# Editing a minibinder against LpqN

The target was lipoprotein LpqN from Corynebacterium.

Target sequence: MNVIAYDKSISEAPLANATAQLEQCSAMTVEVAGITQNVTTEQRPFEADASDGYAMVQTTESGDGAPLQVYTTVAEKNGVIVTIGVSTADEASIQAVNDTLDMILERV

Starting binder: SFNYFFFLLPGFIKEKGKKKTYFFIMVSSKGAKLLTFFLRTKKELYKIEYDVEKEKATIHKIPLN

Predicted starting complex, target first:
Amino acid sequence: MNVIAYDKSISEAPLANATAQLEQCSAMTVEVAGITQNVTTEQRPFEADASDGYAMVQTTESGDGAPLQVYTTVAEKNGVIVTIGVSTADEASIQAVNDTLDMILERV
Amino acid sequence: SFNYFFFLLPGFIKEKGKKKTYFFIMVSSKGAKLLTFFLRTKKELYKIEYDVEKEKATIHKIPLN
Repeated sequence: MNVIAYDKSISEAPLANATAQLEQCSAMTVEVAGITQNVTTEQRPFEADASDGYAMVQTTESGDGAPLQVYTTVAEKNGVIVTIGVSTADEASIQAVNDTLDMILERV
Repeated sequence: SFNYFFFLLPGFIKEKGKKKTYFFIMVSSKGAKLLTFFLRTKKELYKIEYDVEKEKATIHKIPLN
């Protein structure tokens, strides 16, 4: 299984380029087990207590079903990068992810 | 690095089926060249090791005892 990365690492400041990378790679194609899937990415509000970060919803479509949505948060604090997410975009699950991120960021 | 913008997670979850909700987490030092993600439901745990330089991932199912 391969991930097709359209933009390689640009710098050693990974969150500094997060918005640019989201705009540059907001739509991409991923092949999993021989199945091609289209992935689009939309930025979401990010309010965690971190030095930098973002939140996004990625929507994966194939020709044969309802879209799959994945909510992802990424945060940087004290030289640590934390990524937490869930494979749905419903509000309760998003809140649970955000709460978990907050708890982890208190300890880093 | 931010190669995990292109992380396999959406495609992996789609391949395994849409009826399951996966929670996932990665904690890494800044600049790490190998990123390890854990994906969990009630019955399944997966570890995904992403090699940033090679842009390749290895997926392992972790037995739950």

All structures and binding effects here are model predictions, and experiments might show otherwise.

## The binder's helix

Trial 1 made Y4→N, F6→V and E55→D in the starting binder, the first parent sequence. In the helix, Y4 had grazed target L15, Y54 and V74, and F6 had rested on target M28; E55, in the fourth strand, had brushed target A5 and K8. The variant was predicted to bind about as well, and the parent stayed. In a shifted pose, N4 grazed target Y6, V6 met target I4, A5 and Y6, and D55 lay against target K8. New contacts may simply have offset old ones.

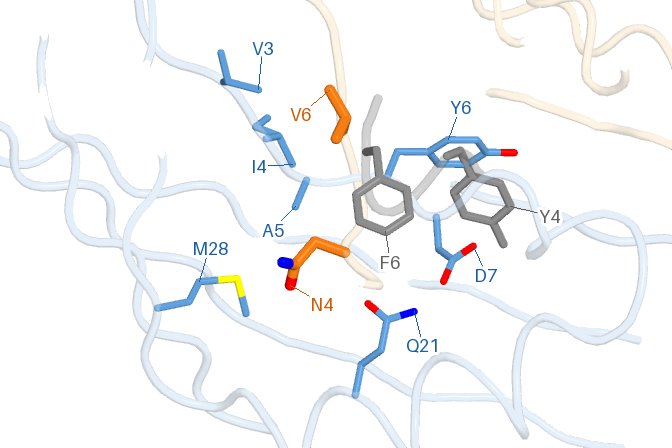
Y4→N and F6→V near target I4, A5, Y6 and M28, with old side chains in gray overlaid on the new pose, new ones in orange and target residues in blue. In every panel, a dashed line is a polar contact in that particular model; the description keeps to bonds found in a majority of the models.

Trial 2 added hydroxyls to the helix with F5→Y and F6→Y. F5 had lain against target A18, Q21, L22, Y54 and M56, and F6 against target M28. In this model, the pair appeared to leave the binder no better or worse at binding, and was dropped. Y5 met target V74, and Y6 met target L22, M56 and Q58. The retained rings could presumably still cover this largely nonpolar surface.

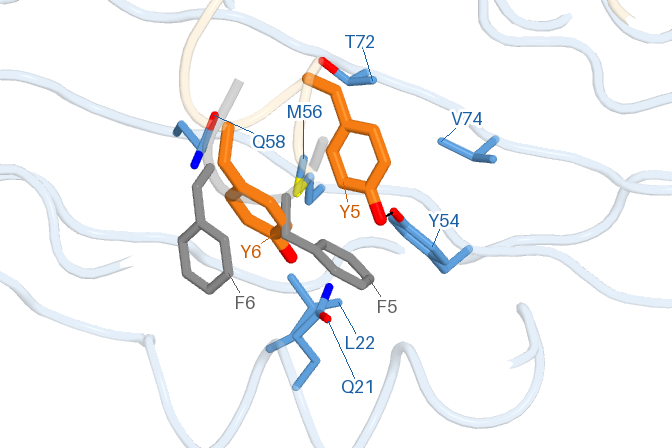
F5→Y and F6→Y near target L22, M56, Q58 and V74.

Trial 3 combined Y4→Q and L8→F in the helix with V27→S in the first strand. Y4 had made only glancing contacts, while L8 had touched target V3, and V27 target V82. Versus the parent sequence, the variant was predicted to bind far worse. It had no reliable pose from which to read contacts. Losing the valine's nonpolar contact or crowding position 8 could have contributed.

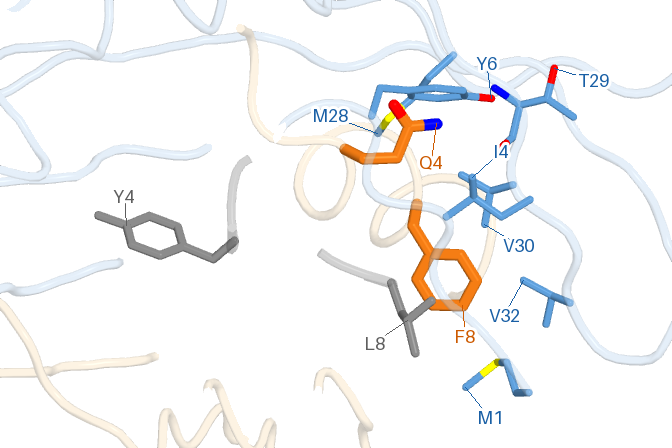
Y4→Q and L8→F, overlaid on the parent's pose, near target I4, Y6, M28 and V30.

Trial 4 tried N3→S and E15→R, at helix positions that had skimmed target D7 and A33, respectively. With the parent sequence as the baseline, the edits kept predicted affinity about level and were not retained. S3 brushed target Y6 and I10, R15 brushed target V32 and A33, and the binder's F6 gained a backbone hydrogen bond to target Q58. Both edited positions stayed peripheral, which may explain why even a charge reversal was tolerated.

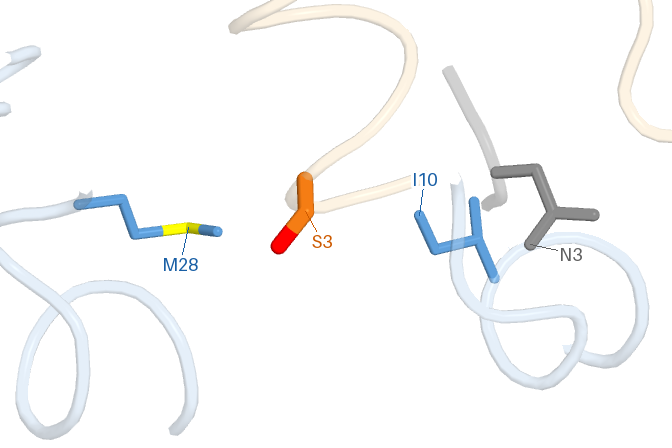
N3→S near target I10 and M28, with the old binder overlaid on the new pose.

## The paired strands

Trial 5 made F23→Q and F24→H in the binder's first strand, which paired with a target strand. F23 had touched target V97. F24 had covered target V70, T72, I84 and G85, with a backbone hydrogen bond to G85. The variant was predicted to bind far worse and could not be placed with confidence. Polar side chains probably suited this mostly nonpolar patch poorly.

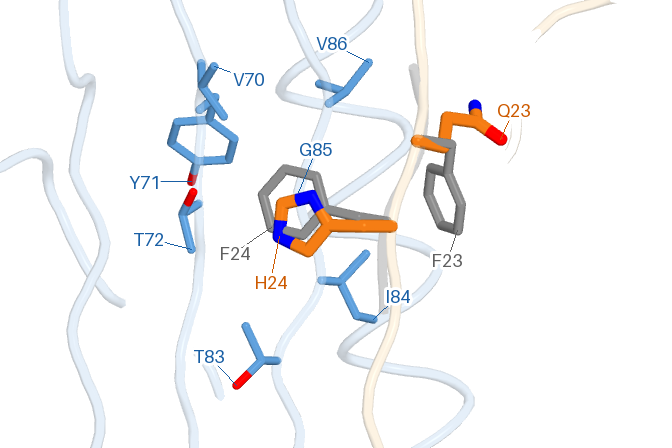
F23→Q and F24→H near target V70, T72, I84 and G85.

Trial 6 paired M26→F with E44→D. M26, in the first strand, had met target T83 through both side chain and backbone, whereas E44, in a loop, had no lasting target contact. In this model, the edits appeared to leave the binder far worse at binding, with no dependable pose. A rigid ring may have fitted poorly where flexible methionine had lain.

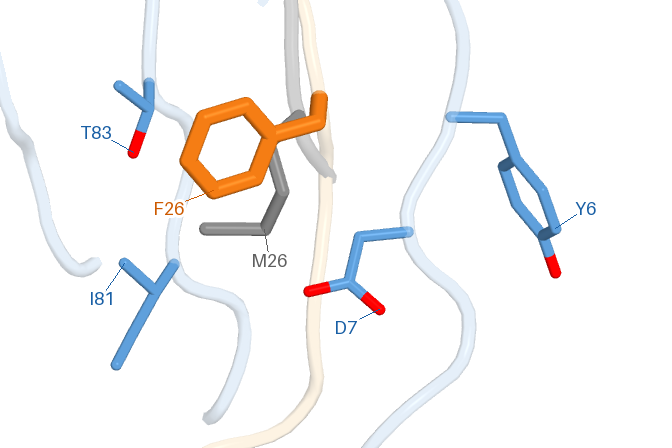
M26→F near target Y6, D7, I81 and T83.

Trial 7 introduced K14→T and F24→N. The helix's K14 had hydrogen-bonded to target S62, and F24 had covered the patch around target V70. Versus the parent sequence, the variant was expected to bind far worse, and its placement was uncertain. Small, polar asparagine seemed a poor substitute for the ring, although threonine's shorter reach could also have mattered.

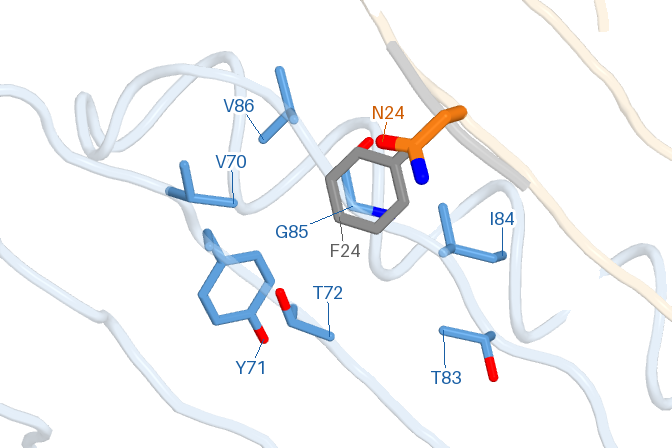
F24→N near target V70, T72, I84 and G85.

Trial 8 combined Y4→I, at the lightly engaged helix position, with M26→F, beside target T83. With the parent sequence as the baseline, the pair sharply lowered predicted affinity. No trustworthy pose emerged. Phenylalanine at 26 had now fared badly with different partners, strengthening the suspicion that it crowded the strand pairing.

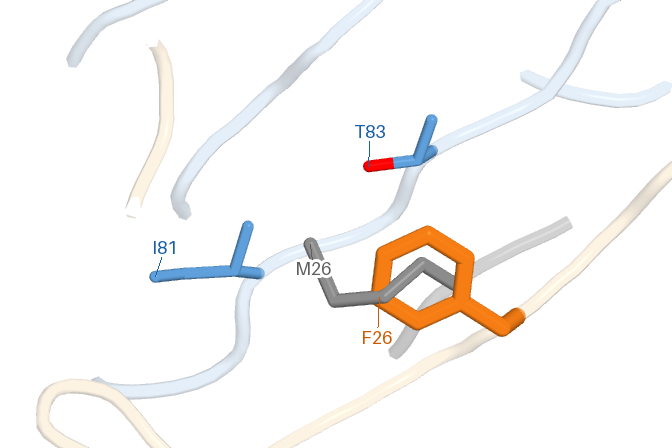
M26→F beside target I81 and T83.

Trial 9 made F7→K, P10→S and F24→S. In the helix, F7 had no persistent target contact and P10 had touched target V70, which the strand's F24 also covered. The variant was predicted to bind far worse, without a credible pose. Serines at both 10 and 24 would have stripped nonpolar cover from target V70, a plausible cause, though the new lysine could not be excluded.

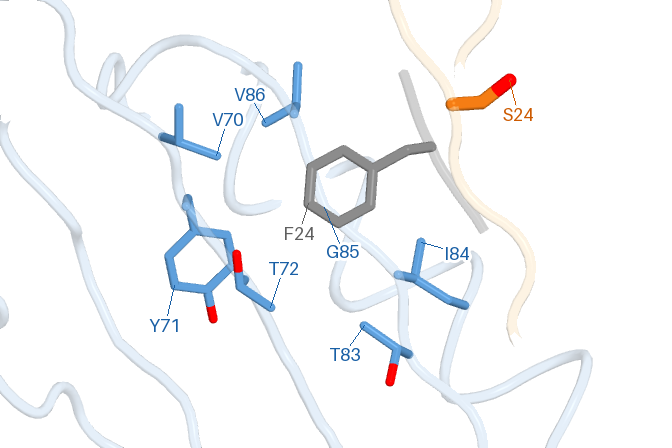
F24→S, overlaid on the parent's pose, near target V70, T72 and G85.

## Where helix and strand meet the target sheet

Trial 10 tried F12→L and K14→S in the helix. F12 had not consistently reached the target, while K14 had bonded to target S62. In this model, the edits appeared to leave binding about unchanged, and the parent stayed. L12 settled against target I4 and V32, and S14 made no regular contact. The lysine's bond was apparently dispensable or compensated, pointing to F24→N as the likelier problem in trial 7.

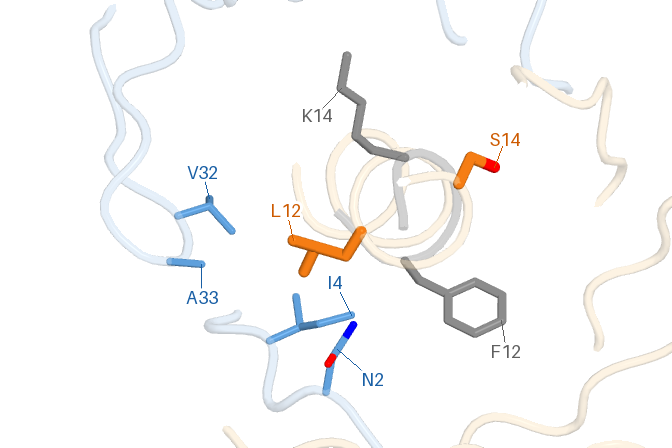
F12→L and K14→S with target N2, I4, V32 and A33, the old binder overlaid on the new pose.

Trial 11 made Y4→S and M26→S. Y4 had only skimmed the target, and M26 had leaned on target T83 while bonding to its backbone. Versus the parent sequence, the variant was predicted to bind better, and it became the new parent. S4 had no stable target contact, while S26 kept just the backbone bond. Less bulk at 26 may have let the strands settle together, consistent with the phenylalanine results, but neither serine was tested alone.

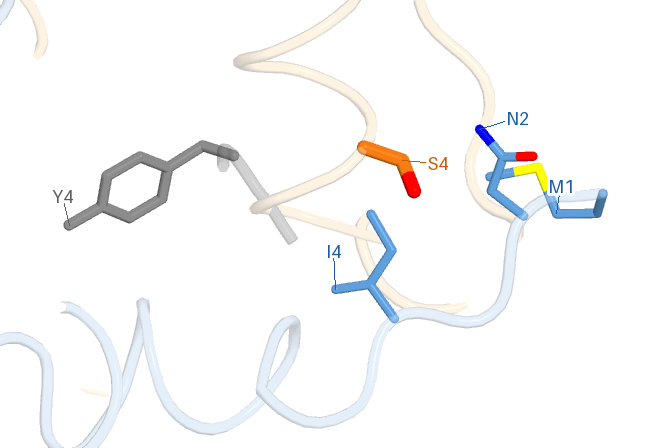
Y4→S near target M1, N2 and I4, with the old binder overlaid on the new pose.

Trial 12 introduced P10→L and K20→S. In the new parent, P10 lay against target Q58, T60 and V70, and the loop residue K20 grazed target S87. With the parent sequence as the baseline, the pair raised predicted affinity and was carried forward. Both positions kept their partners, so the contacts did not explain the gain. Leucine may have filled the space better or steadied the helix by restoring the backbone NH that proline lacks.

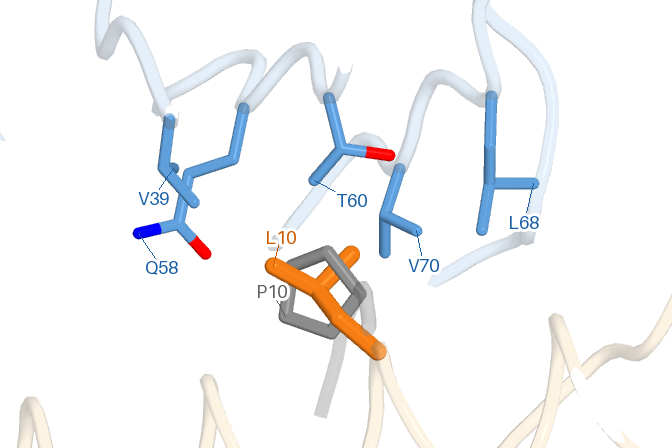
P10→L near target V39, Q58, T60, L68 and V70.

Trial 13 combined G11→A in the helix with F23→V and S28→A in the first strand. G11 had no sustained contact, F23 had rested on target V86 and V97, and S28 had bonded to target I81, backbone to backbone. The variant was predicted to bind better and became the parent. A11 reached target V32, V23 only brushed target G85 and V86, and A28 kept the backbone bond. Alanine favors helices and valine favors strands, so a steadier binder may have contributed alongside the new contact.

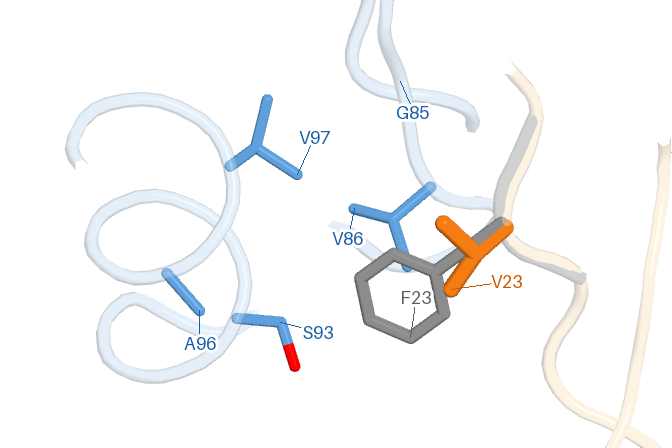
F23→V near target G85, V86 and V97.

Trial 14 made T21→N and F24→M. The loop's T21 had skimmed target V86, S87 and T88, and F24 had covered target V70, T72, G85 and V86. In this model, the edits appeared to leave the binder far worse at binding. N21 still grazed target S87 and T88, but M24 kept only its backbone bond to target G85. The pose shifted, parting the binder's L10 from target V39 and its I13 from target L68 and S87. Being nonpolar was probably not enough at 24; the broad, flat ring seemed to matter.

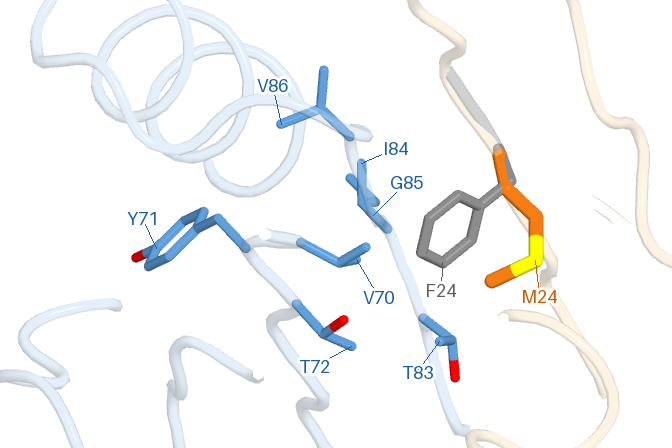
F24→M near target V70, T72, G85 and V86.

## The rim of the interface

Trial 15 paired F12→E in the helix with A57→I in the fourth strand. F12 had no regular target contact, and A57 had grazed target Y6. Versus the parent sequence, the variant was expected to bind far worse. Neither new residue held a target contact, and the pose shifted. The binder's L10 and I13 lost the same partners as in trial 14, though its K14, Y22 and V23 gained contacts with target S62, S87 and V86, respectively. The edits may have acted indirectly, by disturbing the binder's own fold.

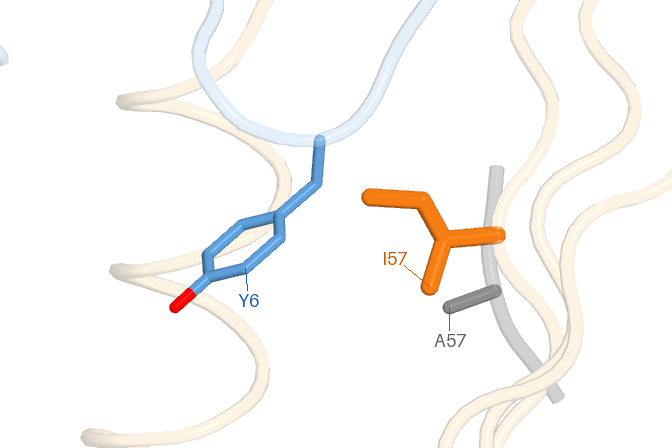
A57→I near target Y6.

Trial 16 tried Y46→K in the third strand and E55→L in the fourth. Y46 had no lasting target contact, and E55 had brushed target K8. With the parent sequence as the baseline, the pair greatly lowered predicted affinity. The binder adopted a different pose, with K46 still unengaged and L55 grazing target I104. Losing the acid near target K8 may have mattered, since aspartate had been tolerated in trial 1, as may losing the tyrosine's support for the fold.

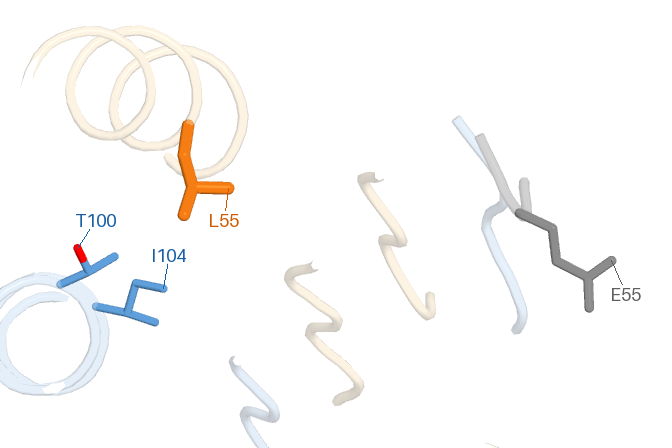
E55→L near target T100 and I104, with the old binder overlaid on the new pose.

Trial 17 made N3→D and L8→F in the helix. By then, N3 hydrogen-bonded to target Y54, and L8 lay against target Y6 and K8. The variant was predicted to bind worse and was set aside. D3 merely brushed target Q21, and F8 had no steady contact. Either loss could account for the decline: unlike asparagine, aspartate's charged side chain cannot donate a hydrogen bond, and the ring may not have fitted leucine's niche.

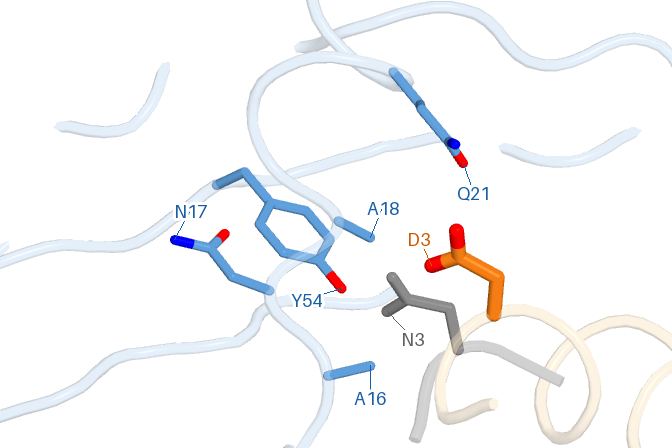
N3→D near target A18, Q21 and Y54.

## The whole interface

The best design came from trial 13 and carried Y4→S, P10→L, G11→A, K20→S, F23→V, M26→S and S28→A. It was predicted to bind far better than the starting binder, with a confidently modelled interface.

Final binder: SFNSFFFLLLAFIKEKGKKSTYVFISVASKGAKLLTFFLRTKKELYKIEYDVEKEKATIHKIPLN

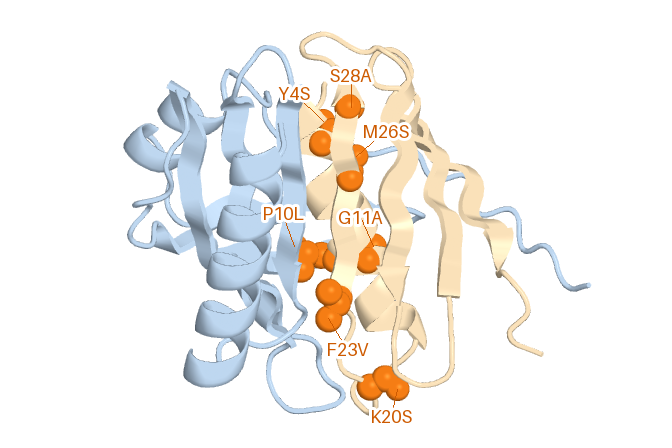
The final complex, with the target in pale blue, the binder in pale orange and side chains that differ from the start as orange spheres.

Against LpqN, the predictions favor a strand whose backbone pairs at binder positions 22, 24, 26 and 28 with target S87, G85, T83 and I81, followed by K30 in a salt bridge with target E76. They favor phenylalanine at 24, over target V70 and T72, and a small residue at 26.

Beside that strand, they favor a largely nonpolar helix face: F6 over target M56, T72 and V74; F7 over target M28, V30 and V39; L10 over target V39, Q58 and V70; A11 against target V32; and I13 against target L68. At the rim, they support keeping the binder's N3 for its bond to target Y54, and its L8 beside target Y6 and K8.

The predictions argue against replacing the ring at 24, placing phenylalanine at 8 or 26, and assuming that residues with little target contact are free to change. Every edit was tested alongside others, so these preferences remain inferences.